Side-chain swaps in a minibinder against FlgN

The target was the FlgN protein, with this sequence: MISLYEELLKILEEEKTLLEALYKIVSEERDAIVALKGDELEKIMRDKETVIMKLSLWEQERLKLLKKHDLSDKSLSEIISQIESTQDAQRLKQIYSAMKTLLGATSEIQKVNEQLIDRSIIHINTAIKFLESFGIAPKQSLSREA

The starting design was this 64-residue minibinder: MSKKLKEIKEEDGANEGSLYDRWIRAVEALDAAVDEWVEAIGGDEEAIDRIYEIKYNAERLYVN

Co-folded model of the target and the binder:
């Protein structure tokens, strides 16, 4: 149990750090979308893939740890409730709660970003059509001067 | 927790495959159209400013 607590704490701290990075990344995605910075969004998307991959690796480490201790069938909240030390259980509960909050906030921003992109595509296409509605290719506009 | 992370991963993969790519291509098309018009207008600074205003109005309209 002492070994389980220390190993689980290390893994959850790594996952929480990556969730903090992910939260920042989806906020940066929103900024790039609002500013019409396509090249910036492309870079941010690659960083997001890296963070998600690292989260998946640490999630697998957590699953290995729980399997080693015959806890694969239990939720994190159940495992925390079984820890005898009140102080150790409270520390894990605080980290778990912070991670849940980060995931919730990140998920909400990601949903907003998807909605912004849908609306942005409509507005971009409207702007392109408006430019085309000057009705005259640039060469034709120059011809009118002559 | 694992469930919510899985949802984020699934949404990200789907969006990168179509929606985000469509947006990036739309922005590229707008930038190309603006550049073509700016080049064709030549040195008329007021007309150039108006073309860039059209681009940035697309940005403003969906923020609010």
């Amino acid at each position: 149990m002492i070994s389980l607590y220390e190993e689980l704490l290390k893994i959850l701290e790594e996952e929480k750090t990556l969730l903090e990075a992910l939260y920042k990344i989806v906020s940066e995605e929103r900024d790039a979308i609002v500013a019409l910075k396509g090249d910036e969004l492309e870079k941010i998307m690659r960083d997001k893939e890296t963070v998600i991959m690292k989260l998946s690796l640490w999630e697998q480490e957590r699953l290995k740890l729980l399997k080693k201790h015959d806890l694969s069938d239990k939720s994190l909240s159940e495992i925390i409730s079984q820890i005898e030390s009140t102080q150790d259980a409270q520390r894990l509960k605080q980290i778990y709660s912070a991670m849940k909050t980060l995931l919730g906030a990140t998920s909400e921003i990601q949903k907003v970003n998807e909605q912004l992109i849908d609306r942005s595509i409509i507005h971009i296409n409207t702007a392109i059509k408006f430019l085309e509605s000057f009705g005259i290719a640039p060469k034709q506009s120059l011809s009118r001067e002559a | 927790m694992s469930k919510k992370l899985k949802e984020i991963k699934e949404e990200d993969g789907a969006n990168e495959g179509s929606l985000y790519d469509r947006w990036i291509r739309a922005v590229e098309a707008l930038d190309a159209a603006v550049d073509e018009w700016v080049e064709a207008i030549g040195g008329d600074e007021e007309a150039i400013d108006r073309i860039y205003e059209i681009k940035y109005n697309a940005e403003r309209l969906y923020v609010n």

Every structure and outcome here was computed, and none was checked by experiment.

Round 1. Y20F/I51M was predicted to bind worse than the parent, meaning the best design so far, here the starting one. In the binder's first helix, Tyr20 had hydrogen-bonded to FlgN's Glu29 and rested against its Leu41, Met45 and Ile117. In the second helix, Ile51 had touched target Leu131. The variant could not be placed reliably on FlgN, so neither swap could be singled out, and both were dropped.

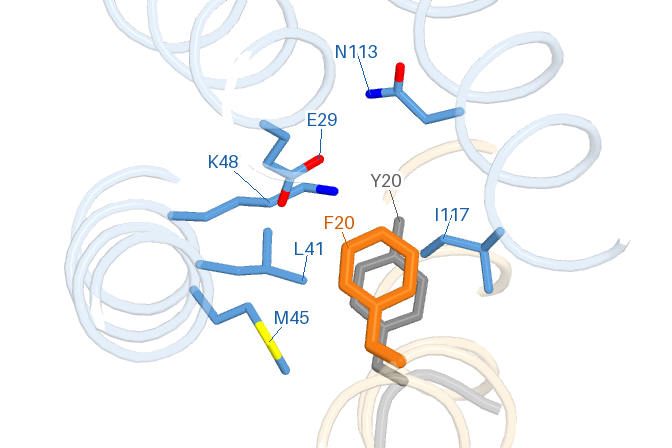
Y20F beside target Glu29, Leu41, Met45 and Ile117, with the old side chain gray, the new one orange and target residues blue. Dashes in these pictures mark polar contacts in a single prediction; the discussion ignores those that don't recur across predictions.

Round 2. W23Y/Y62R left computed binding about level, and the parent stayed. Binder Trp23 had sat among target Ile33, Leu36, Leu41, Ile117 and Ile121, hydrogen-bonding to Ser120. Tyrosine kept those hydrophobic neighbours and bonded to the Ile33 backbone instead, suggesting that another large aromatic ring could fill this site. In the binder's tail, Arg62 preserved Tyr62's hydrogen bonds to the target backbone at Ile33 and Val34.

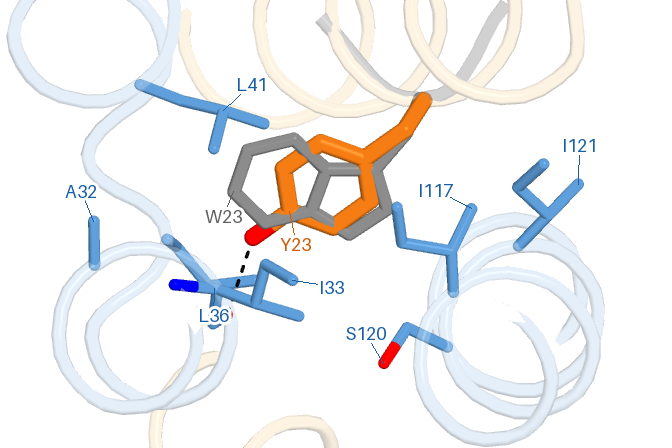
W23Y among target Ile33, Leu36, Leu41, Ile117, Ser120 and Ile121.

Round 3. I8L made little difference to predicted binding and was not kept. Ile8, early in the binder's first helix, had lain against target Thr106 and Ser107, with a backbone hydrogen bond to Gln110. Leucine touched Ser107 and Gln110 without that bond. Either aliphatic shape appeared to suit this patch.

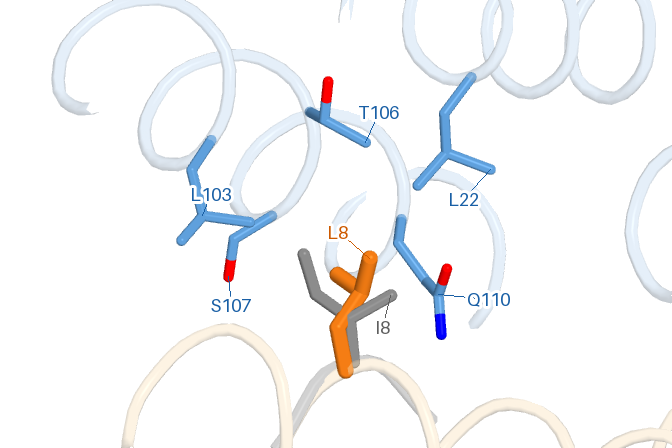
I8L near target Thr106, Ser107 and Gln110.

Round 4. With E11Q/W23T, computed binding went down, and the parent stood. Binder Glu11 had hydrogen-bonded to target Gln110 while close to the like charge of Glu114. No dependable model of the new complex emerged. Threonine was plausibly too small for the hydrophobic site that binder Trp23 had filled, although the paired swaps left that unproven.

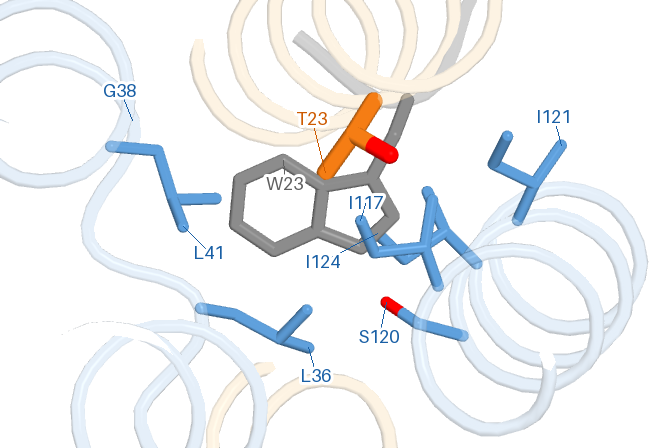
W23T with target Leu36, Leu41, Ile117, Ser120 and Ile121.

Round 5. L30K/E59R was expected to hurt binding and was set aside. The binder's Leu30 had leaned on target Ile124 and Ile128, and its Glu59, in the second helix, on target Val34, Ala35 and Leu36. Putting a charged lysine against isoleucines may have been costly, but the variant's placement was too uncertain to show it.

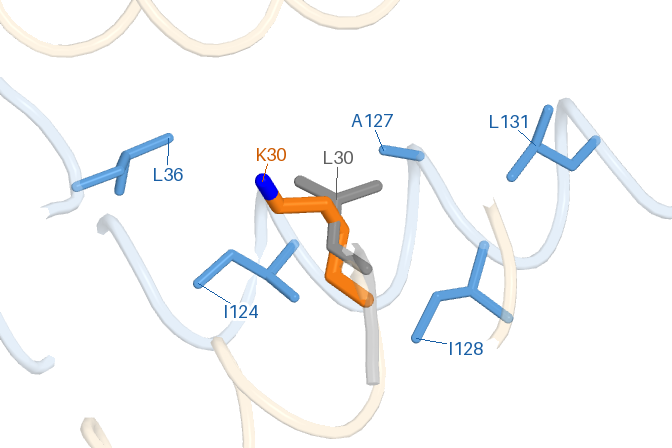
L30K near target Ile124, Ala127 and Ile128.

Round 6. I8Q/A58L was predicted to weaken binding, so the parent remained. It put a polar amide where binder Ile8 had met target Thr106 and Ser107, and enlarged binder Ala58, which had sat against target His123. Lost hydrophobic contact and crowding were both possible, and there was no trustworthy structure to decide between them.

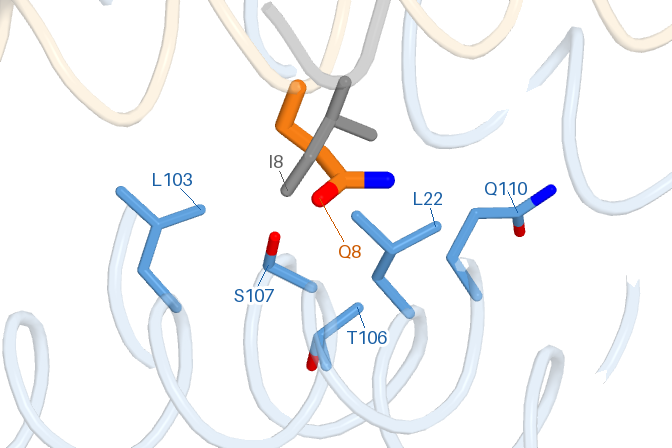
I8Q near target Leu103, Thr106, Ser107 and Gln110.

Round 7. E11R/I41V was predicted to bind far better and became the parent. Binder Glu11 had held a negative charge near target Glu114. Arg11 formed a salt bridge with that residue and lay along target Gln110 and Lys111, while binder Ile8 gained contact with target Leu103. Binder position 41 had no steady contact before or after. Turning repulsion into attraction was therefore the likely cause, though the arginine was not tested alone.

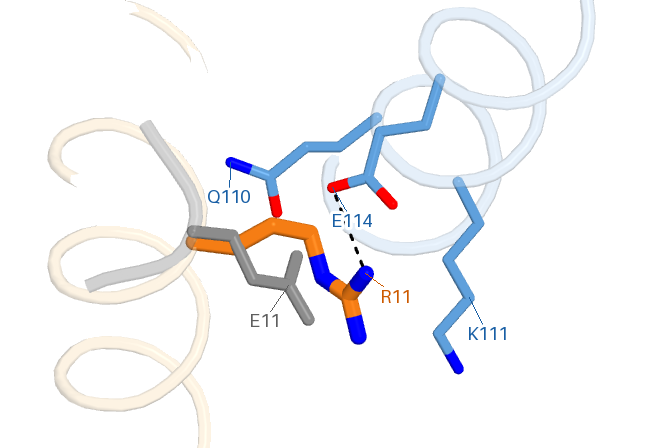
E11R beside target Gln110, Lys111 and Glu114.

Round 8. After A33D/E36R, computed binding was essentially unchanged, and neither swap was kept. Late in the binder's first helix, Ala33 had only grazed target Leu131. Aspartate made fuller contact but brought its charge near target Glu132, so the effects may have cancelled. Binder position 36 made no lasting contact as either glutamate or arginine.

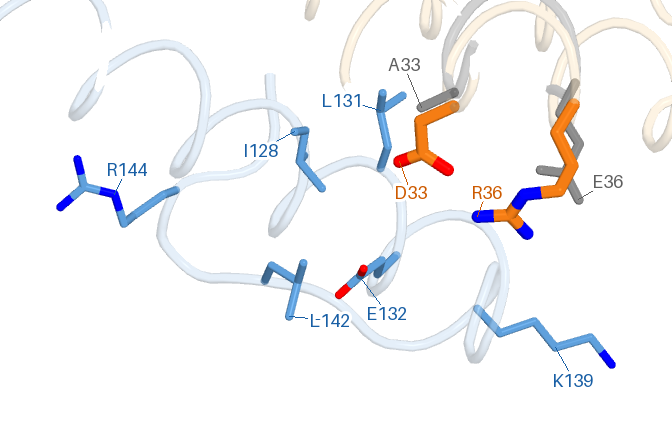
A33D/E36R near target Leu131, Glu132 and Lys139.

Round 9. Y20R lowered computed binding and was discarded. Binder Arg20 kept tyrosine's contacts with target Leu41, Met45 and Ile117 and formed salt bridges with Glu29 and Glu114, but it also approached the target's positive Lys48. Elsewhere, binder Lys9 lost its hydrogen bond to target Ser56. The new salt bridges apparently did not repay the cost of replacing a ring with a charge in a partly hydrophobic site.

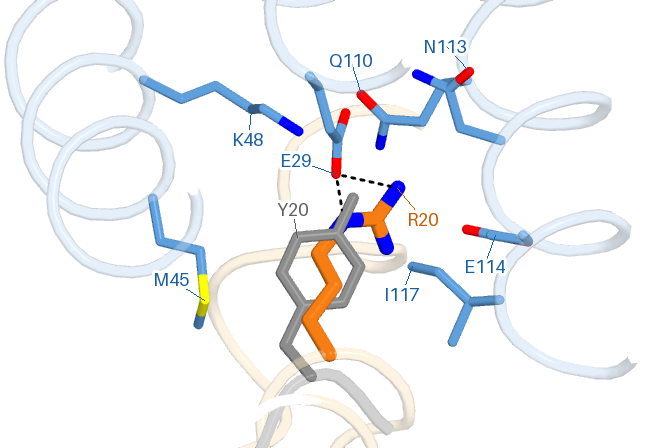
Y20R among target Glu29, Met45, Lys48, Glu114 and Ile117.

Round 10. R11E/W23E was predicted to bind far worse, leaving the parent in place. Binder Glu11 traded the salt bridge to target Glu114 for repulsion, and binder Asn15 lost its hydrogen bond to the same residue. Binder Glu23 still bonded to target Ser120 but no longer reached Ile33, Leu36 or Ile121. Both swaps probably contributed, one through mismatched charge and the other through lost hydrophobic packing.

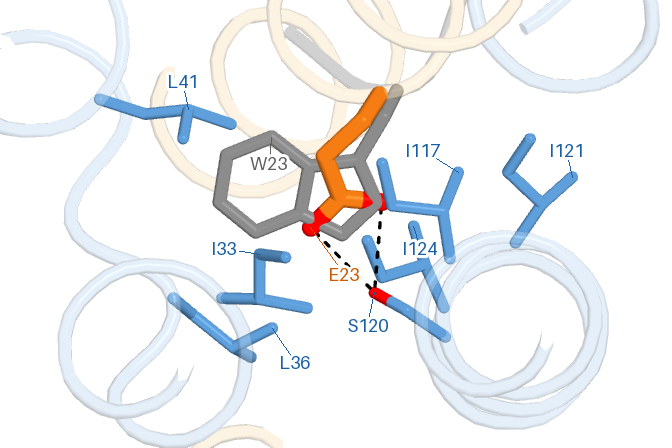
W23E with target Ile33, Leu36, Leu41, Ile117, Ser120 and Ile121.

Round 11. With W37M/E59G, computed binding went up, and both swaps were carried forward. Binder Trp37 had touched target Leu131 and Ile136, whereas methionine met Leu131, Phe134 and Gly135. Binder Glu59 had rested on target Leu36, which glycine merely brushed. Nearby, binder Ala58 and Leu61 gained contacts with target Ile124 and Leu116, respectively. A flexible methionine or a resettled end of the second helix could have helped, but their shares could not be separated.

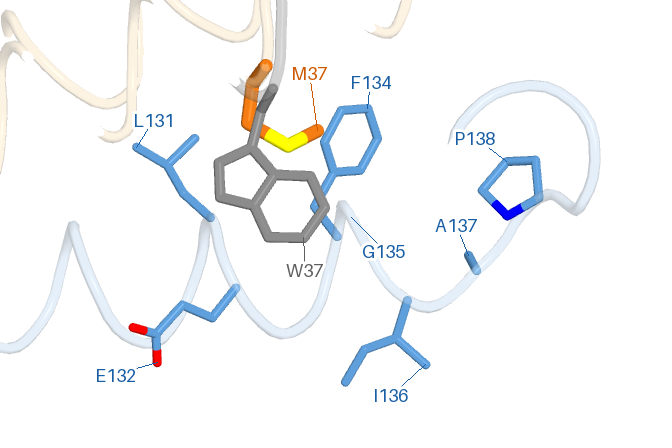
W37M near target Leu131, Phe134, Gly135 and Ile136.

Round 12. E16D/Y20F was expected neither to help nor to hurt, and the parent was retained. Binder Phe20 lost the hydrogen bond to target Glu29 but kept the ring's packing. Binder Asp16 gained a salt bridge to target Lys48, while exchanging one acidic target neighbour, Glu49, for another, Glu29. The tyrosine hydroxyl seemed dispensable here, unless the new bridge compensated. This also cautioned against blaming Y20F alone for round 1.

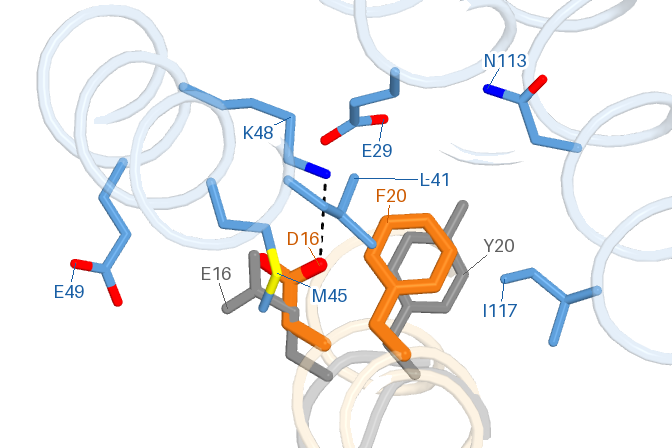
E16D/Y20F among target Glu29, Met45, Lys48, Glu49 and Ile117.

Round 13. L30I was predicted to bind about as well as the parent and was not adopted. Like leucine, binder Ile30 nestled against target Ile124 and Ile128. Hydrophobic character seemed to matter more here than where the side chain branched.

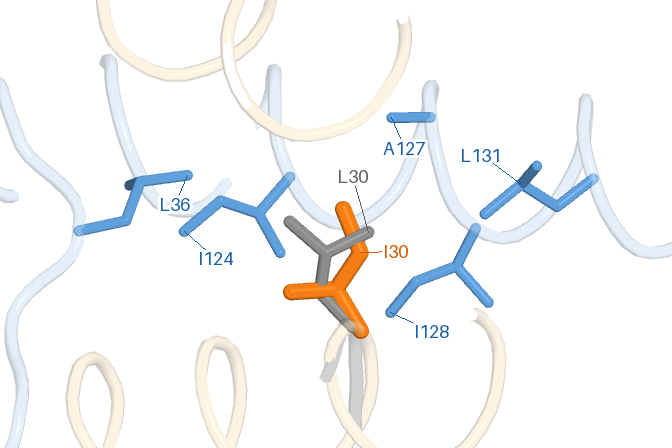
L30I beside target Ile124 and Ile128.

Round 14. M1L/W23S sent computed binding sharply down and was dropped. At the binder's N-terminus, leucine kept methionine's contacts with target Tyr96, Met99 and Leu103. Binder Ser23, however, retained only target Ile121 from tryptophan's broad footprint and lost the hydrogen bond to Ser120. Binder Asn15 also let go of target Glu114. The vacated tryptophan site was the likelier cause, though the swaps came together.

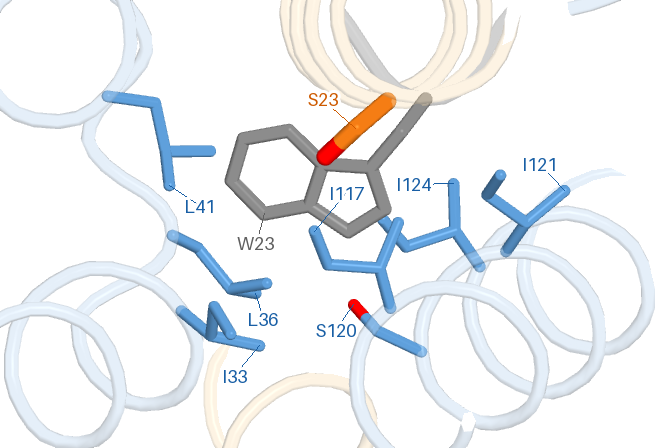
W23S with target Ile33, Leu36, Leu41, Ile117, Ser120 and Ile121.

Round 15. D12Q was predicted to strengthen binding and joined the parent. In the binder's first helix, Asp12 had formed a salt bridge with target Lys48 but had also sat near the target's negative Glu29. Glutamine hydrogen-bonded to Lys48 and stayed against target Ile52 while carrying no charge. Relief from repulsion apparently outweighed the lost bridge, a reminder to look at every charge around a salt bridge.

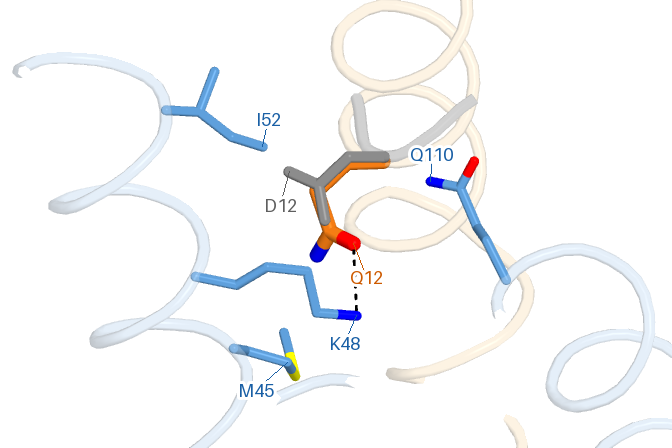
D12Q near target Met45, Lys48 and Ile52.

Round 16. Y20N/L30I was expected to hurt binding and went no further. Binder Tyr20 had hydrogen-bonded to target Glu29 and Lys48 and covered Leu41, Met45 and Ile117. The shorter asparagine reached only Met45. Since L30I kept its contacts and had been neutral alone in the previous parent, losing the tyrosine was the probable cause.

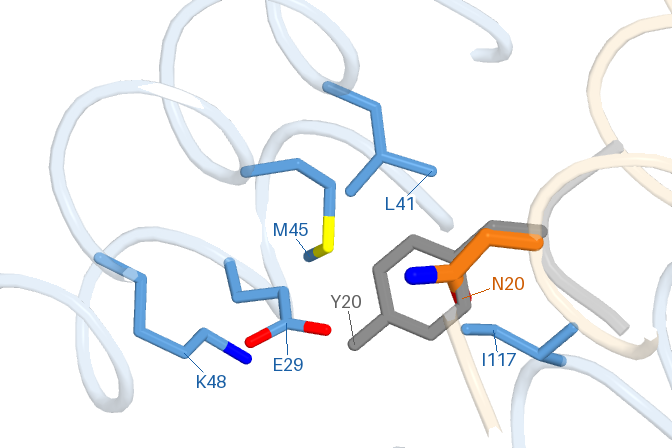
Y20N among target Glu29, Leu41, Met45, Lys48 and Ile117.

Round 17. With K9E, computed binding held steady, and the parent was unchanged. Binder Lys9 had already lost its earlier polar links to target Ser56 and Glu59 and touched only Ile52. Glutamate did the same, which may explain why reversing the charge mattered so little.

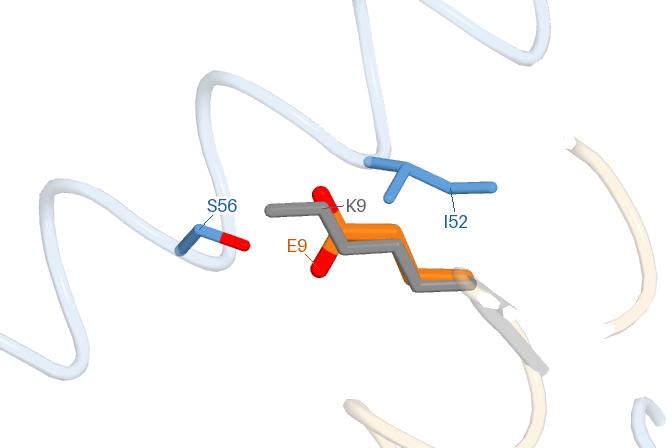
K9E near target Ile52 and Ser56.

Round 18. L5H/R11Y was predicted to weaken binding greatly and was rejected. Binder Leu5 had lain against target Leu55 and Leu103, and binder Arg11 had bridged to target Glu114. In the variant the binder shifted, so that its His5 met target Glu59 and its Tyr11 met target Leu22, Leu103 and Thr106. Losing both the leucine contacts and the salt bridge may have unseated the helix, but neither swap was isolated.

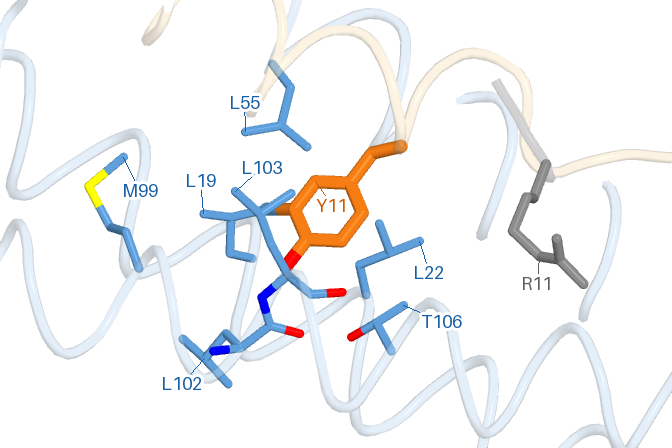
R11Y, with the old binder laid onto the new pose, near target Leu22, Leu103 and Thr106.

The best design overall came from round 15 and carried E11R/D12Q/W37M/I41V/E59G. It was predicted to bind far better than the start, with a confidently modelled interface. Its sequence was: MSKKLKEIKERQGANEGSLYDRWIRAVEALDAAVDEMVEAVGGDEEAIDRIYEIKYNAGRLYVN

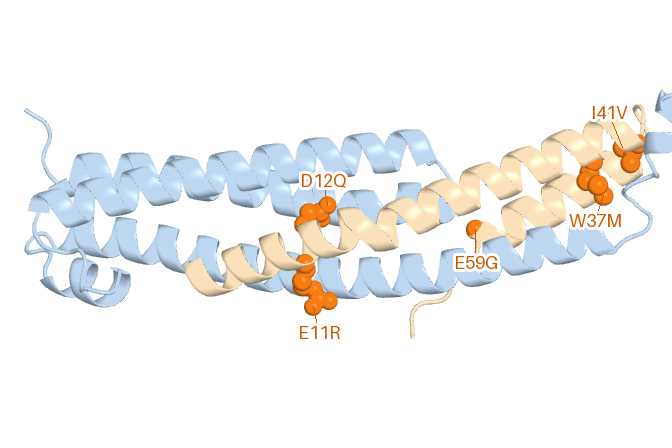
The whole final complex, with FlgN pale blue, the binder pale orange and the side chains that differ from the start as orange spheres.

Against FlgN, the predictions favored a binder helix with large aromatic side chains at positions 20 and 23, covering the hydrophobic surface around target Leu41, Met45, Ile117 and Ile121. Position 23 accepted tryptophan or tyrosine, whereas every variant with threonine, glutamate or serine there, each alongside another swap, was predicted to bind worse. Position 20 preferred tyrosine to arginine and probably to asparagine, and phenylalanine was tolerated in one of its two pairings.

Beside that core, the predictions favored matching the local charges, with arginine at binder position 11 facing target Glu114 and neutral glutamine at 12 near target Lys48 and Glu29. The binder's flanking contacts were hydrophobic: leucine at 5, leucine or isoleucine at 8 and 30, and methionine at 37, which was tested only together with glycine at 59. The choices to avoid, by these predictions, were acids at 11 or 12, small or charged replacements for the central rings and, less certainly, polar side chains at 5, 8 or 30.